The starting design is a 121-residue nanobody that sits with all three of its binding loops against the β-strands of an LTD domain-containing protein from Bacteroidota.

Target sequence: MSLNLIRVKNGSTPNEEYVSLRAKSDLNLKGYAIVDRTFDDNEQVSNEFRHIYVFPSWDVKEGDYVRLYTGKSKGNKTLETETGTIFHVFFWQSDECVWNDNGNDRASLISYKFLKMVNVPAIEKK

Starting nanobody: ELQLVESGGGLVQAGGSLTVSCAASGSTSSIDPMGWSRQAPGKERELVAEIPVLGVTSYADTVKGRFTISRDNAKNTLYLQMNSLKPEDTAMYYCAATLLGSTKNNQYDYWGQGTQVTVSG

Predicted complex (target, then binder):
Amino acid sequence: MSLNLIRVKNGSTPNEEYVSLRAKSDLNLKGYAIVDRTFDDNEQVSNEFRHIYVFPSWDVKEGDYVRLYTGKSKGNKTLETETGTIFHVFFWQSDECVWNDNGNDRASLISYKFLKMVNVPAIEKK
Amino acid sequence: ELQLVESGGGLVQAGGSLTVSCAASGSTSSIDPMGWSRQAPGKERELVAEIPVLGVTSYADTVKGRFTISRDNAKNTLYLQMNSLKPEDTAMYYCAATLLGSTKNNQYDYWGQGTQVTVSG
């Protein structure tokens, strides 16, 4: 796995919670997503994704950190700390937290490929 | 590996001020976040203030406006300035930190030994 899911820092506000990942090789984030998956009473994966964040095309280098905040910001960014650590920072742009405070949520990292898109026509108003 | 050592605790009168400090040593280049927690006798430990590398500082409602967390990256030192102290602020104050690569499901991975703050009056 070239992109490693580390942990979720939970918080009481959207800007205090985030998902932390680390690149284990040079890669582009396109084709990865973070999902909120719950399990049913039989510990099977739910058929519903309540929340999904699809990463944009963004180059990262081996050893870089990726951080996905729930809250809002003007834009995604790459920055370097005083100690040379590189962060790639993304925002779900939500007014509300994604992760509950009860400890029964799970964050999942998925990979995907687009196979086909079709246009969805507008509904004619009458 | 990270070591945290608190200092600056003591006895102070109600309404007074006190600053506690936390010196970090070891693998300090990857610290995020740092914070102060406190534990009064017979009570659960509670988060007082947290300062992340990215984003905004946060405070417990009970200390907002009276306490200020700050960090000196050149000295690898965390501070908590406590003003308008109340007897209810009496507690052991712990410095805490996490390293960026930690996979543990804990809020903090490293803790100091604590420094006692006692507010009388």

Residues are numbered sequentially along each chain, not by an antibody convention. All structures and changes in binding described here are computed, and none has been checked by experiment.

In the binder's CDR1 loop, Ser29 rests on target Thr83, and Asp32 forms a salt bridge with target Arg67. In CDR2, Glu50 pairs with target Lys9, while Leu54 lies against target Arg67, Leu79 and Phe87. In CDR3, Leu100 meets the rings of target Tyr65 and Phe87, and Asn106 makes a backbone hydrogen bond with target Arg7. This nanobody is the initial working design, against which each candidate is compared until a better one replaces it.

Swapped into the working design, the mutation of serine 29 to asparagine is predicted to leave binding about the same. Asparagine keeps both the packing and the backbone hydrogen bond with Thr83, in a target loop. Its longer side chain finds no additional partner, and serine stays.

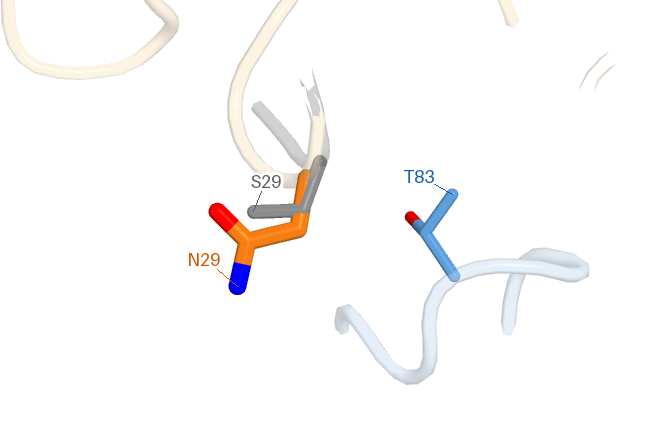
Serine 29 to asparagine beside target Thr83, with the old side chain in gray, the new one in orange and the target in blue. Only one of the repeated predictions is pictured each time, with dashes for its possible hydrogen bonds; the description keeps to bonds found in a majority of the models.

Once glutamate 50 is changed to serine, the binder is expected to grip the target far more loosely. Serine is too short and lacks the charge to replace the salt bridge with target Lys9, a likely reason for the loss. The candidate cannot be placed reliably on the target, so its contacts are unknown, and glutamate is retained.

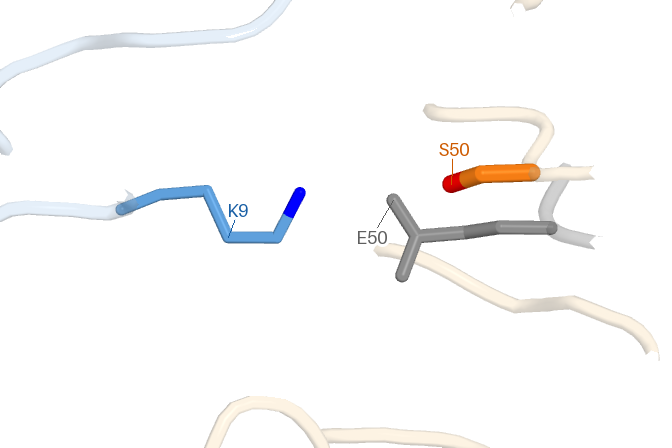
Glutamate 50 to serine, shown with target Lys9.

For leucine 54 to isoleucine, the computed verdict on binding is neutral. Isoleucine covers the same target residues, Arg67, Leu79 and Phe87, and adds a backbone hydrogen bond with target Tyr69. Binder Val56 and Ser58 also settle against target Asn15 and Glu16, respectively. These extra contacts bring no clear advantage, so leucine remains.

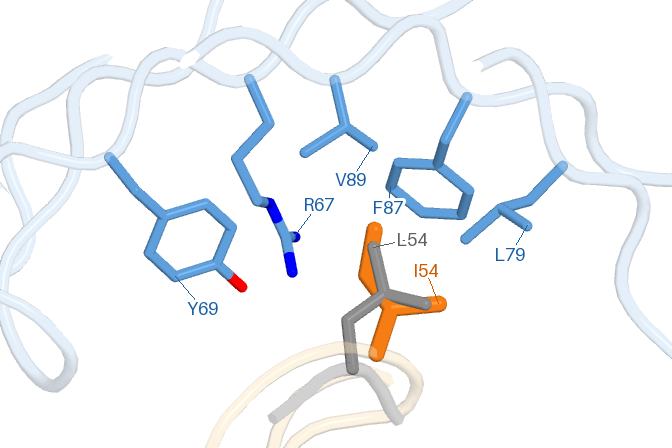
Leucine 54 to isoleucine among target Arg67, Tyr69, Leu79, Phe87 and Val89.

In the leucine 54 to valine candidate, predicted recognition of the target is essentially unchanged. The smaller side chain gives up target Arg67 and Phe87, keeps Leu79 and picks up Val89, while the bond to Tyr69 and the contacts of binder Val56 and Ser58 appear again. This patch seems to accept several branched hydrophobic shapes. The working design stands.

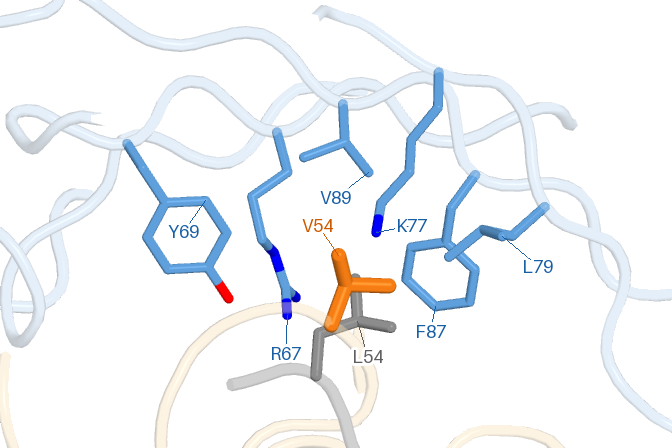
Leucine 54 to valine, with target Arg67, Tyr69, Leu79, Phe87 and Val89.

Against the working design, the serine 29 to threonine candidate is modelled as a roughly equal binder. Threonine only grazes target Thr83 and Thr85, and the backbone bond to Thr83 disappears. Binder Leu54 also loses target Arg67, and binder Asn106 its bond to target Arg7, suggesting that these contacts matter little here. Serine is kept.

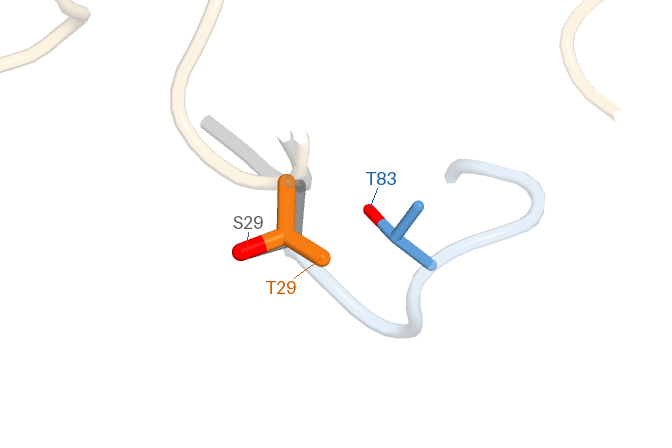
Serine 29 to threonine next to target Thr83.

Given glycine 101 to aspartate, the candidate is expected to surpass the working design in binding. Glycine, which has no side chain, scarcely reaches target Ile6 and Tyr65 from this CDR3 position. Aspartate lies against target Arg22 and Tyr65, forming a salt bridge with the first and a hydrogen bond with the second. A carboxylate suits both partners, which probably outweighs the loss of the backbone bond between binder Asn106 and target Arg7. Asp101 enters the working design.

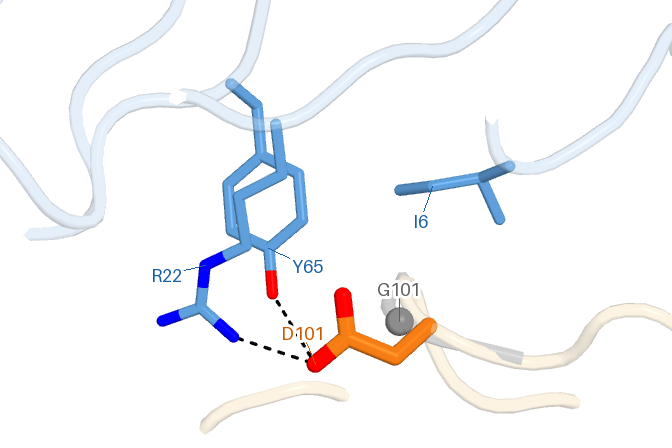
Glycine 101 to aspartate, with target Ile6, Arg22 and Tyr65.

Introduced into this new working design, leucine 100 to phenylalanine is predicted to impair binding. The ring keeps target Tyr65 and Phe87 and reaches Thr85, but the whole binder shifts. Although binder Pro33 and Val56 gain contacts, Val53 and Asn73 lose theirs with target Thr81 and Glu82. Binder Asp101 also loses its salt bridge, and binder Glu50 approaches the similarly charged target Glu16. The larger side chain apparently fits only at the expense of other interactions, so leucine stays.

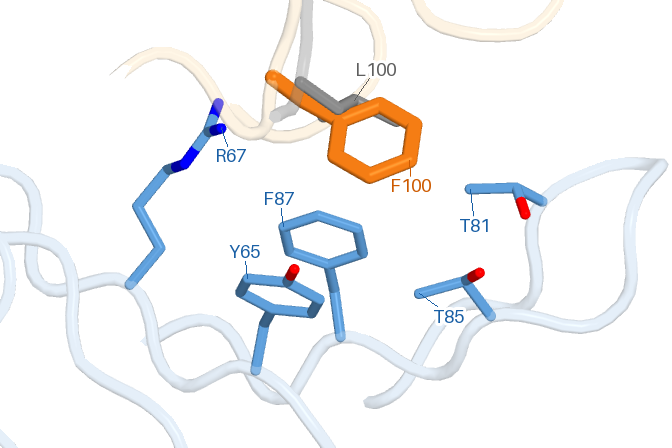
Leucine 100 to phenylalanine near target Tyr65, Thr85 and Phe87, with the old binder laid onto the new pose.

With valine 56 changed to threonine, the modelled binder holds the target about as tightly as before. Neither side chain makes a lasting target contact from this CDR2 position, so the added hydroxyl has no evident partner. Binder Val53 loses touch with target Thr81 at no apparent cost, and the mutation is not adopted.

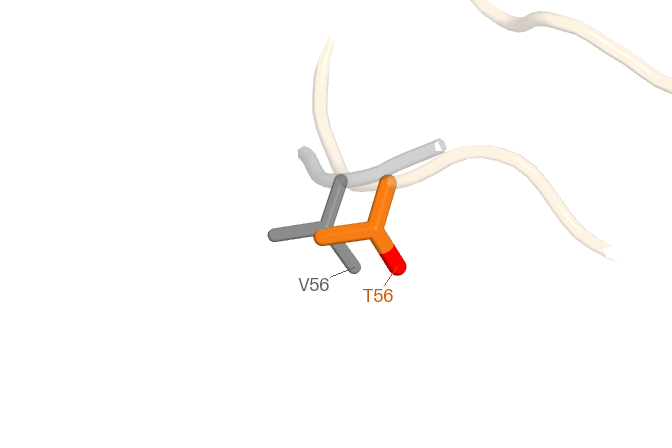
Valine 56 to threonine, with no target residue close enough to be drawn.

For threonine 98 to valine together with aspartate 101 to lysine, the predicted effect on binding is unfavorable. Valine, like threonine, only brushes target Arg7. Lysine still touches target Arg22, but sets a positive charge beside it in place of the salt bridge, and the contacts with target Tyr65 vanish. Charge reversal is the likelier cause, although the paired mutations prevent a firm assignment. Neither is carried forward.

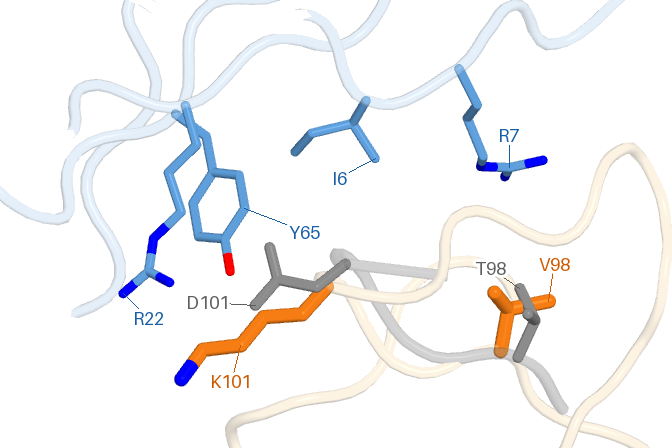
Threonine 98 to valine and aspartate 101 to lysine, with target Ile6, Arg7, Arg22 and Tyr65.

In the proline 33 to isoleucine candidate, computed recognition of the target is better. Proline has no stable contact from this CDR1 position, whereas isoleucine leans on target Lys9, whose long side chain offers a hydrocarbon surface. The neighboring binder Asp32 gains a salt bridge with target Arg7 and a hydrogen bond with target Tyr18, perhaps because removing proline lets the loop adjust. Binder Leu54 trades its contact with target Arg67 for a backbone bond to Tyr69, while binder Val53 and Asn73 release target Thr81 and Glu82. Ile33 joins Asp101 in the working design.

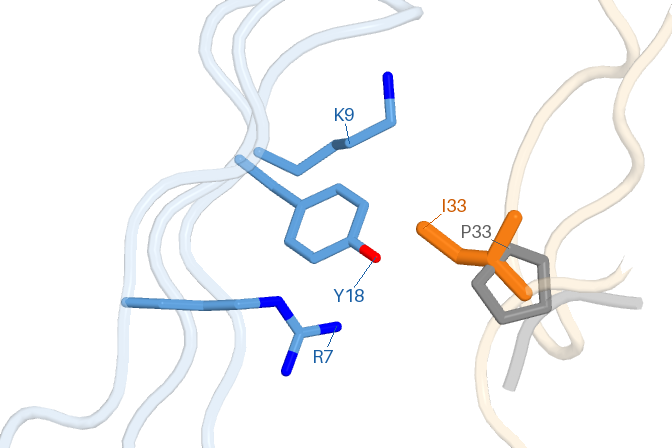
Proline 33 to isoleucine, with target Arg7, Lys9 and Tyr18.

Compared with that design, a candidate combining leucine 54 to isoleucine with threonine 57 to alanine is predicted to be the stronger binder. Isoleucine keeps the contacts with target Tyr69, Leu79 and Phe87 and regains Arg67, and binder Pro52 now meets target Tyr18. Alanine, like threonine, only skims target Glu16. Isoleucine alone is neutral in the starting design, so the gain could come from alanine, from the changed surroundings or from the combination. Both mutations are carried forward.

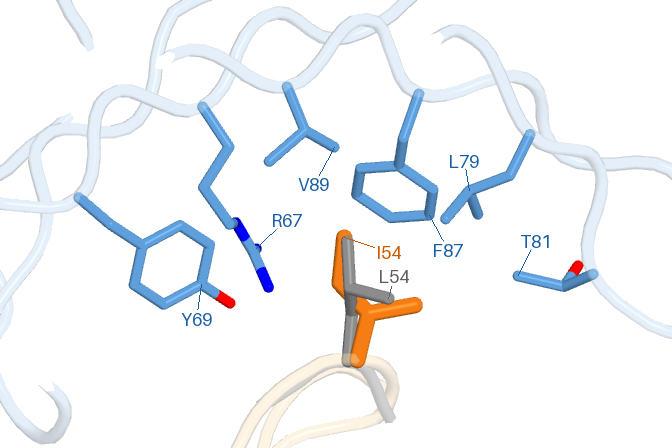
Leucine 54 to isoleucine, with target Arg67, Tyr69, Leu79, Thr81, Phe87 and Val89.

Once isoleucine 54 is changed to proline, the binder is expected to hold the target more loosely. Proline retains the backbone bond with target Tyr69 and the packing against Leu79 and Phe87, but loses Arg67. Valine loses that contact without penalty in the starting design, so proline's constraint on the backbone may be the better explanation. Isoleucine stays.

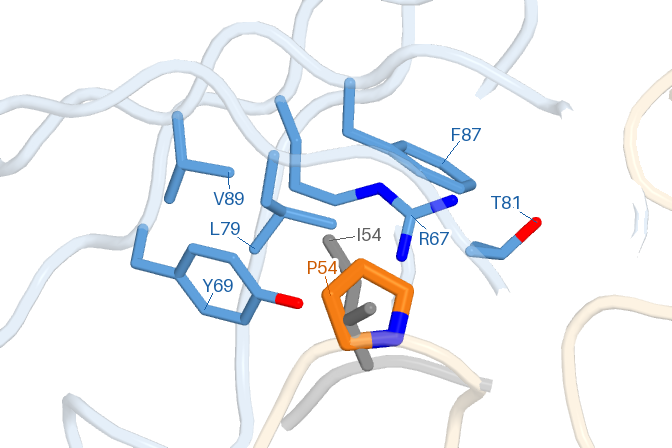
Isoleucine 54 to proline near target Arg67, Tyr69, Leau79 and Phe87.

For aspartate 32 to glutamate, the computed verdict on binding is unfavorable. Glutamate preserves the salt bridges with target Arg7 and Arg67 and the hydrogen bond with Tyr18, and even adds packing against that tyrosine. The contacts do not explain the result, though the extra methylene may be awkward to accommodate. Aspartate is retained.

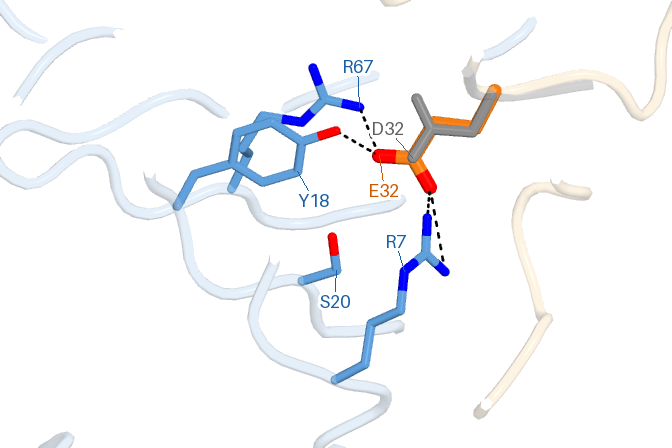
Aspartate 32 to glutamate among target Arg7, Tyr18, Ser20 and Arg67.

In the candidate pairing leucine 100 to asparagine with aspartate 101 to isoleucine, predicted recognition is far poorer. No dependable bound arrangement emerges, so only the old contacts offer guidance. A polar amide replaces the hydrocarbon against target Tyr65 and Phe87, and a hydrocarbon replaces the charged partner of target Arg22. Either mismatch, or both, could be responsible, and the pair is discarded.

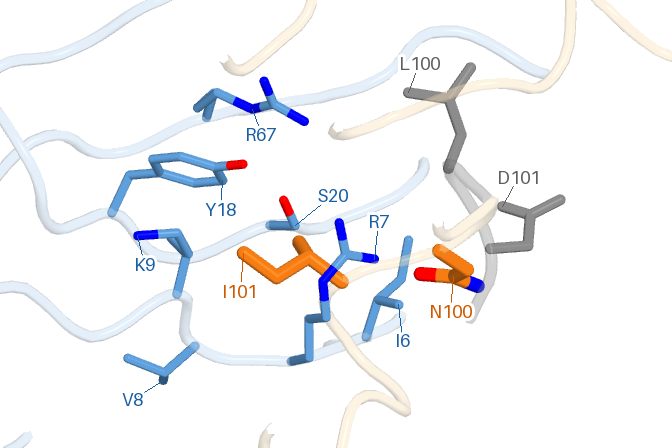
Leucine 100 to asparagine and aspartate 101 to isoleucine, laid onto the earlier design's pose, with target residues including Ile6, Arg7, Tyr18 and Arg67.

Against the working design, the threonine 98 to glutamate candidate is modelled as the weaker binder. Glutamate turns a marginal CDR3 contact with target Arg7 into a salt bridge. However, binder Pro52 loses target Tyr18, and binder Val56 loses the contacts it now makes with target Asn15 and Glu16. Since that arginine already pairs with binder Asp32, another acid may add too little to repay the lost packing. Threonine remains.

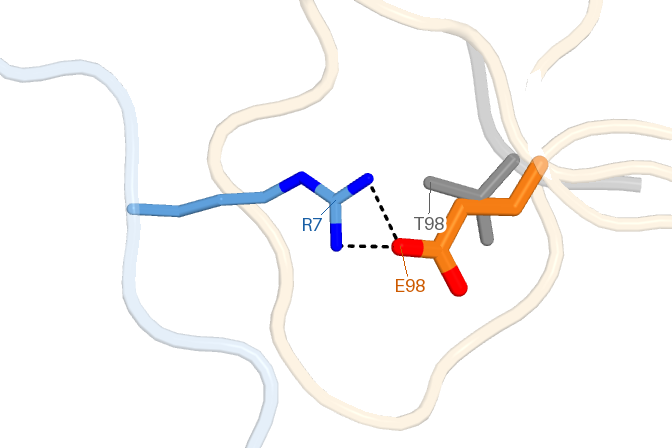
Threonine 98 to glutamate beside target Arg7.

Given lysine 104 to aspartate, the candidate is expected to roughly match the working design in binding. Either residue makes only glancing contact with target Arg7 from this part of CDR3. Even a charge reversal seems to count for little without a close partner, and lysine is kept.

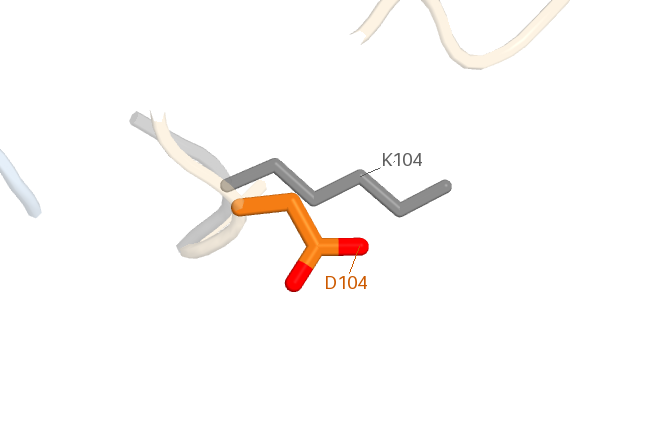
Lysine 104 to aspartate, with no target residue near enough to be drawn.

Placed in the working design, serine 29 to phenylalanine makes no appreciable difference to predicted binding. The ring rests on target Thr83 just as serine does and finds nothing further to cover. Serine again stays.

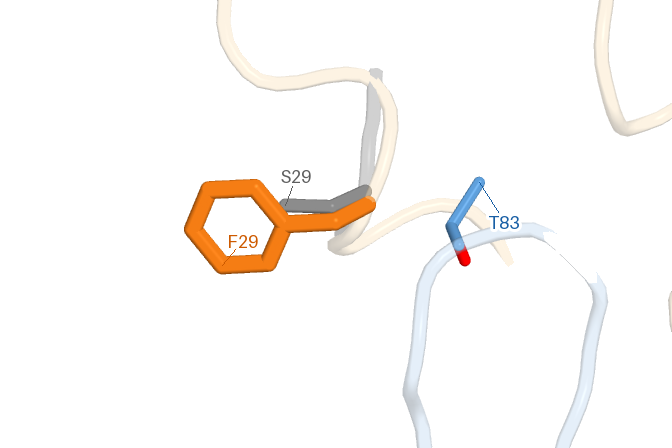
Serine 29 to phenylalanine beside target Thr83.

Once aspartate 32 is changed to glutamine, the binder is predicted to grip the target far more loosely. The neutral amide makes hydrogen bonds with target Arg7 and Ser20 and lies against Tyr18, but cannot form the salt bridges with Arg7 and Arg67. Binder Pro52 and Val56 also lose their packing, while binder Asn73 gains target Glu82. The loss is larger than with glutamate, which suggests that charge matters here in addition to length. Aspartate is kept.

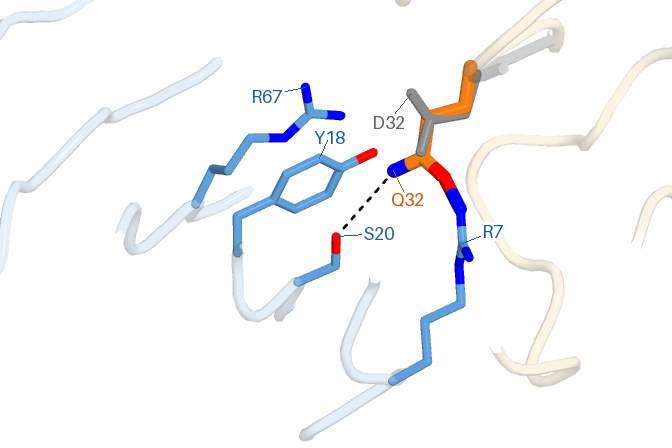
Aspartate 32 to glutamine among target Arg7, Tyr18, Ser20 and Arg67.

The best design overall carries proline 33 to isoleucine, leucine 54 to isoleucine, threonine 57 to alanine and glycine 101 to aspartate. It is predicted to bind far better than the starting nanobody, and its interface is modelled with confidence.

Final nanobody: ELQLVESGGGLVQAGGSLTVSCAASGSTSSIDIMGWSRQAPGKERELVAEIPVIGVASYADTVKGRFTISRDNAKNTLYLQMNSLKPEDTAMYYCAATLLDSTKNNQYDYWGQGTQVTVSG

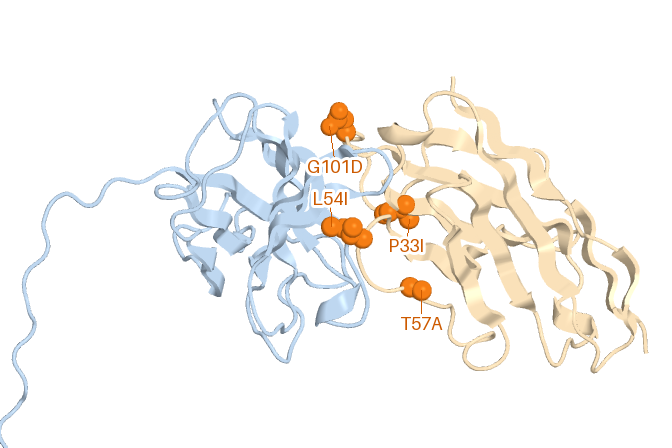
The whole final complex, with the target in pale blue, the binder in pale orange and the side chains that differ from the start as orange spheres.

Against this target, the predictions favor acidic side chains placed closely against the basic residues of its strands. Binder Asp32 pairs with target Arg7 and Arg67, binder Glu50 with target Lys9, and binder Asp101 with target Arg22, with the short aspartate preferred at position 32. Around these charges they favor medium-sized aliphatic side chains: binder Ile33 against target Lys9, isoleucine or a similar branched residue at binder position 54 by target Leu79 and Phe87, and binder Leu100 against target Tyr65 and Phe87. Backbone hydrogen bonds link binder Leu99, Leu100 and Ser102 to target Arg7. Binder Ala57 belongs to the favored combination, although its own contribution is unresolved.

Binder positions 29, 56 and 104 tolerate the substitutions tried but gain nothing from them. The predictions argue against removing the paired acids, placing proline at position 54, enlarging position 100 to phenylalanine, or making position 100 polar while making 101 hydrophobic. They also disfavor glutamate at position 98, where a new salt bridge comes with the loss of packing elsewhere.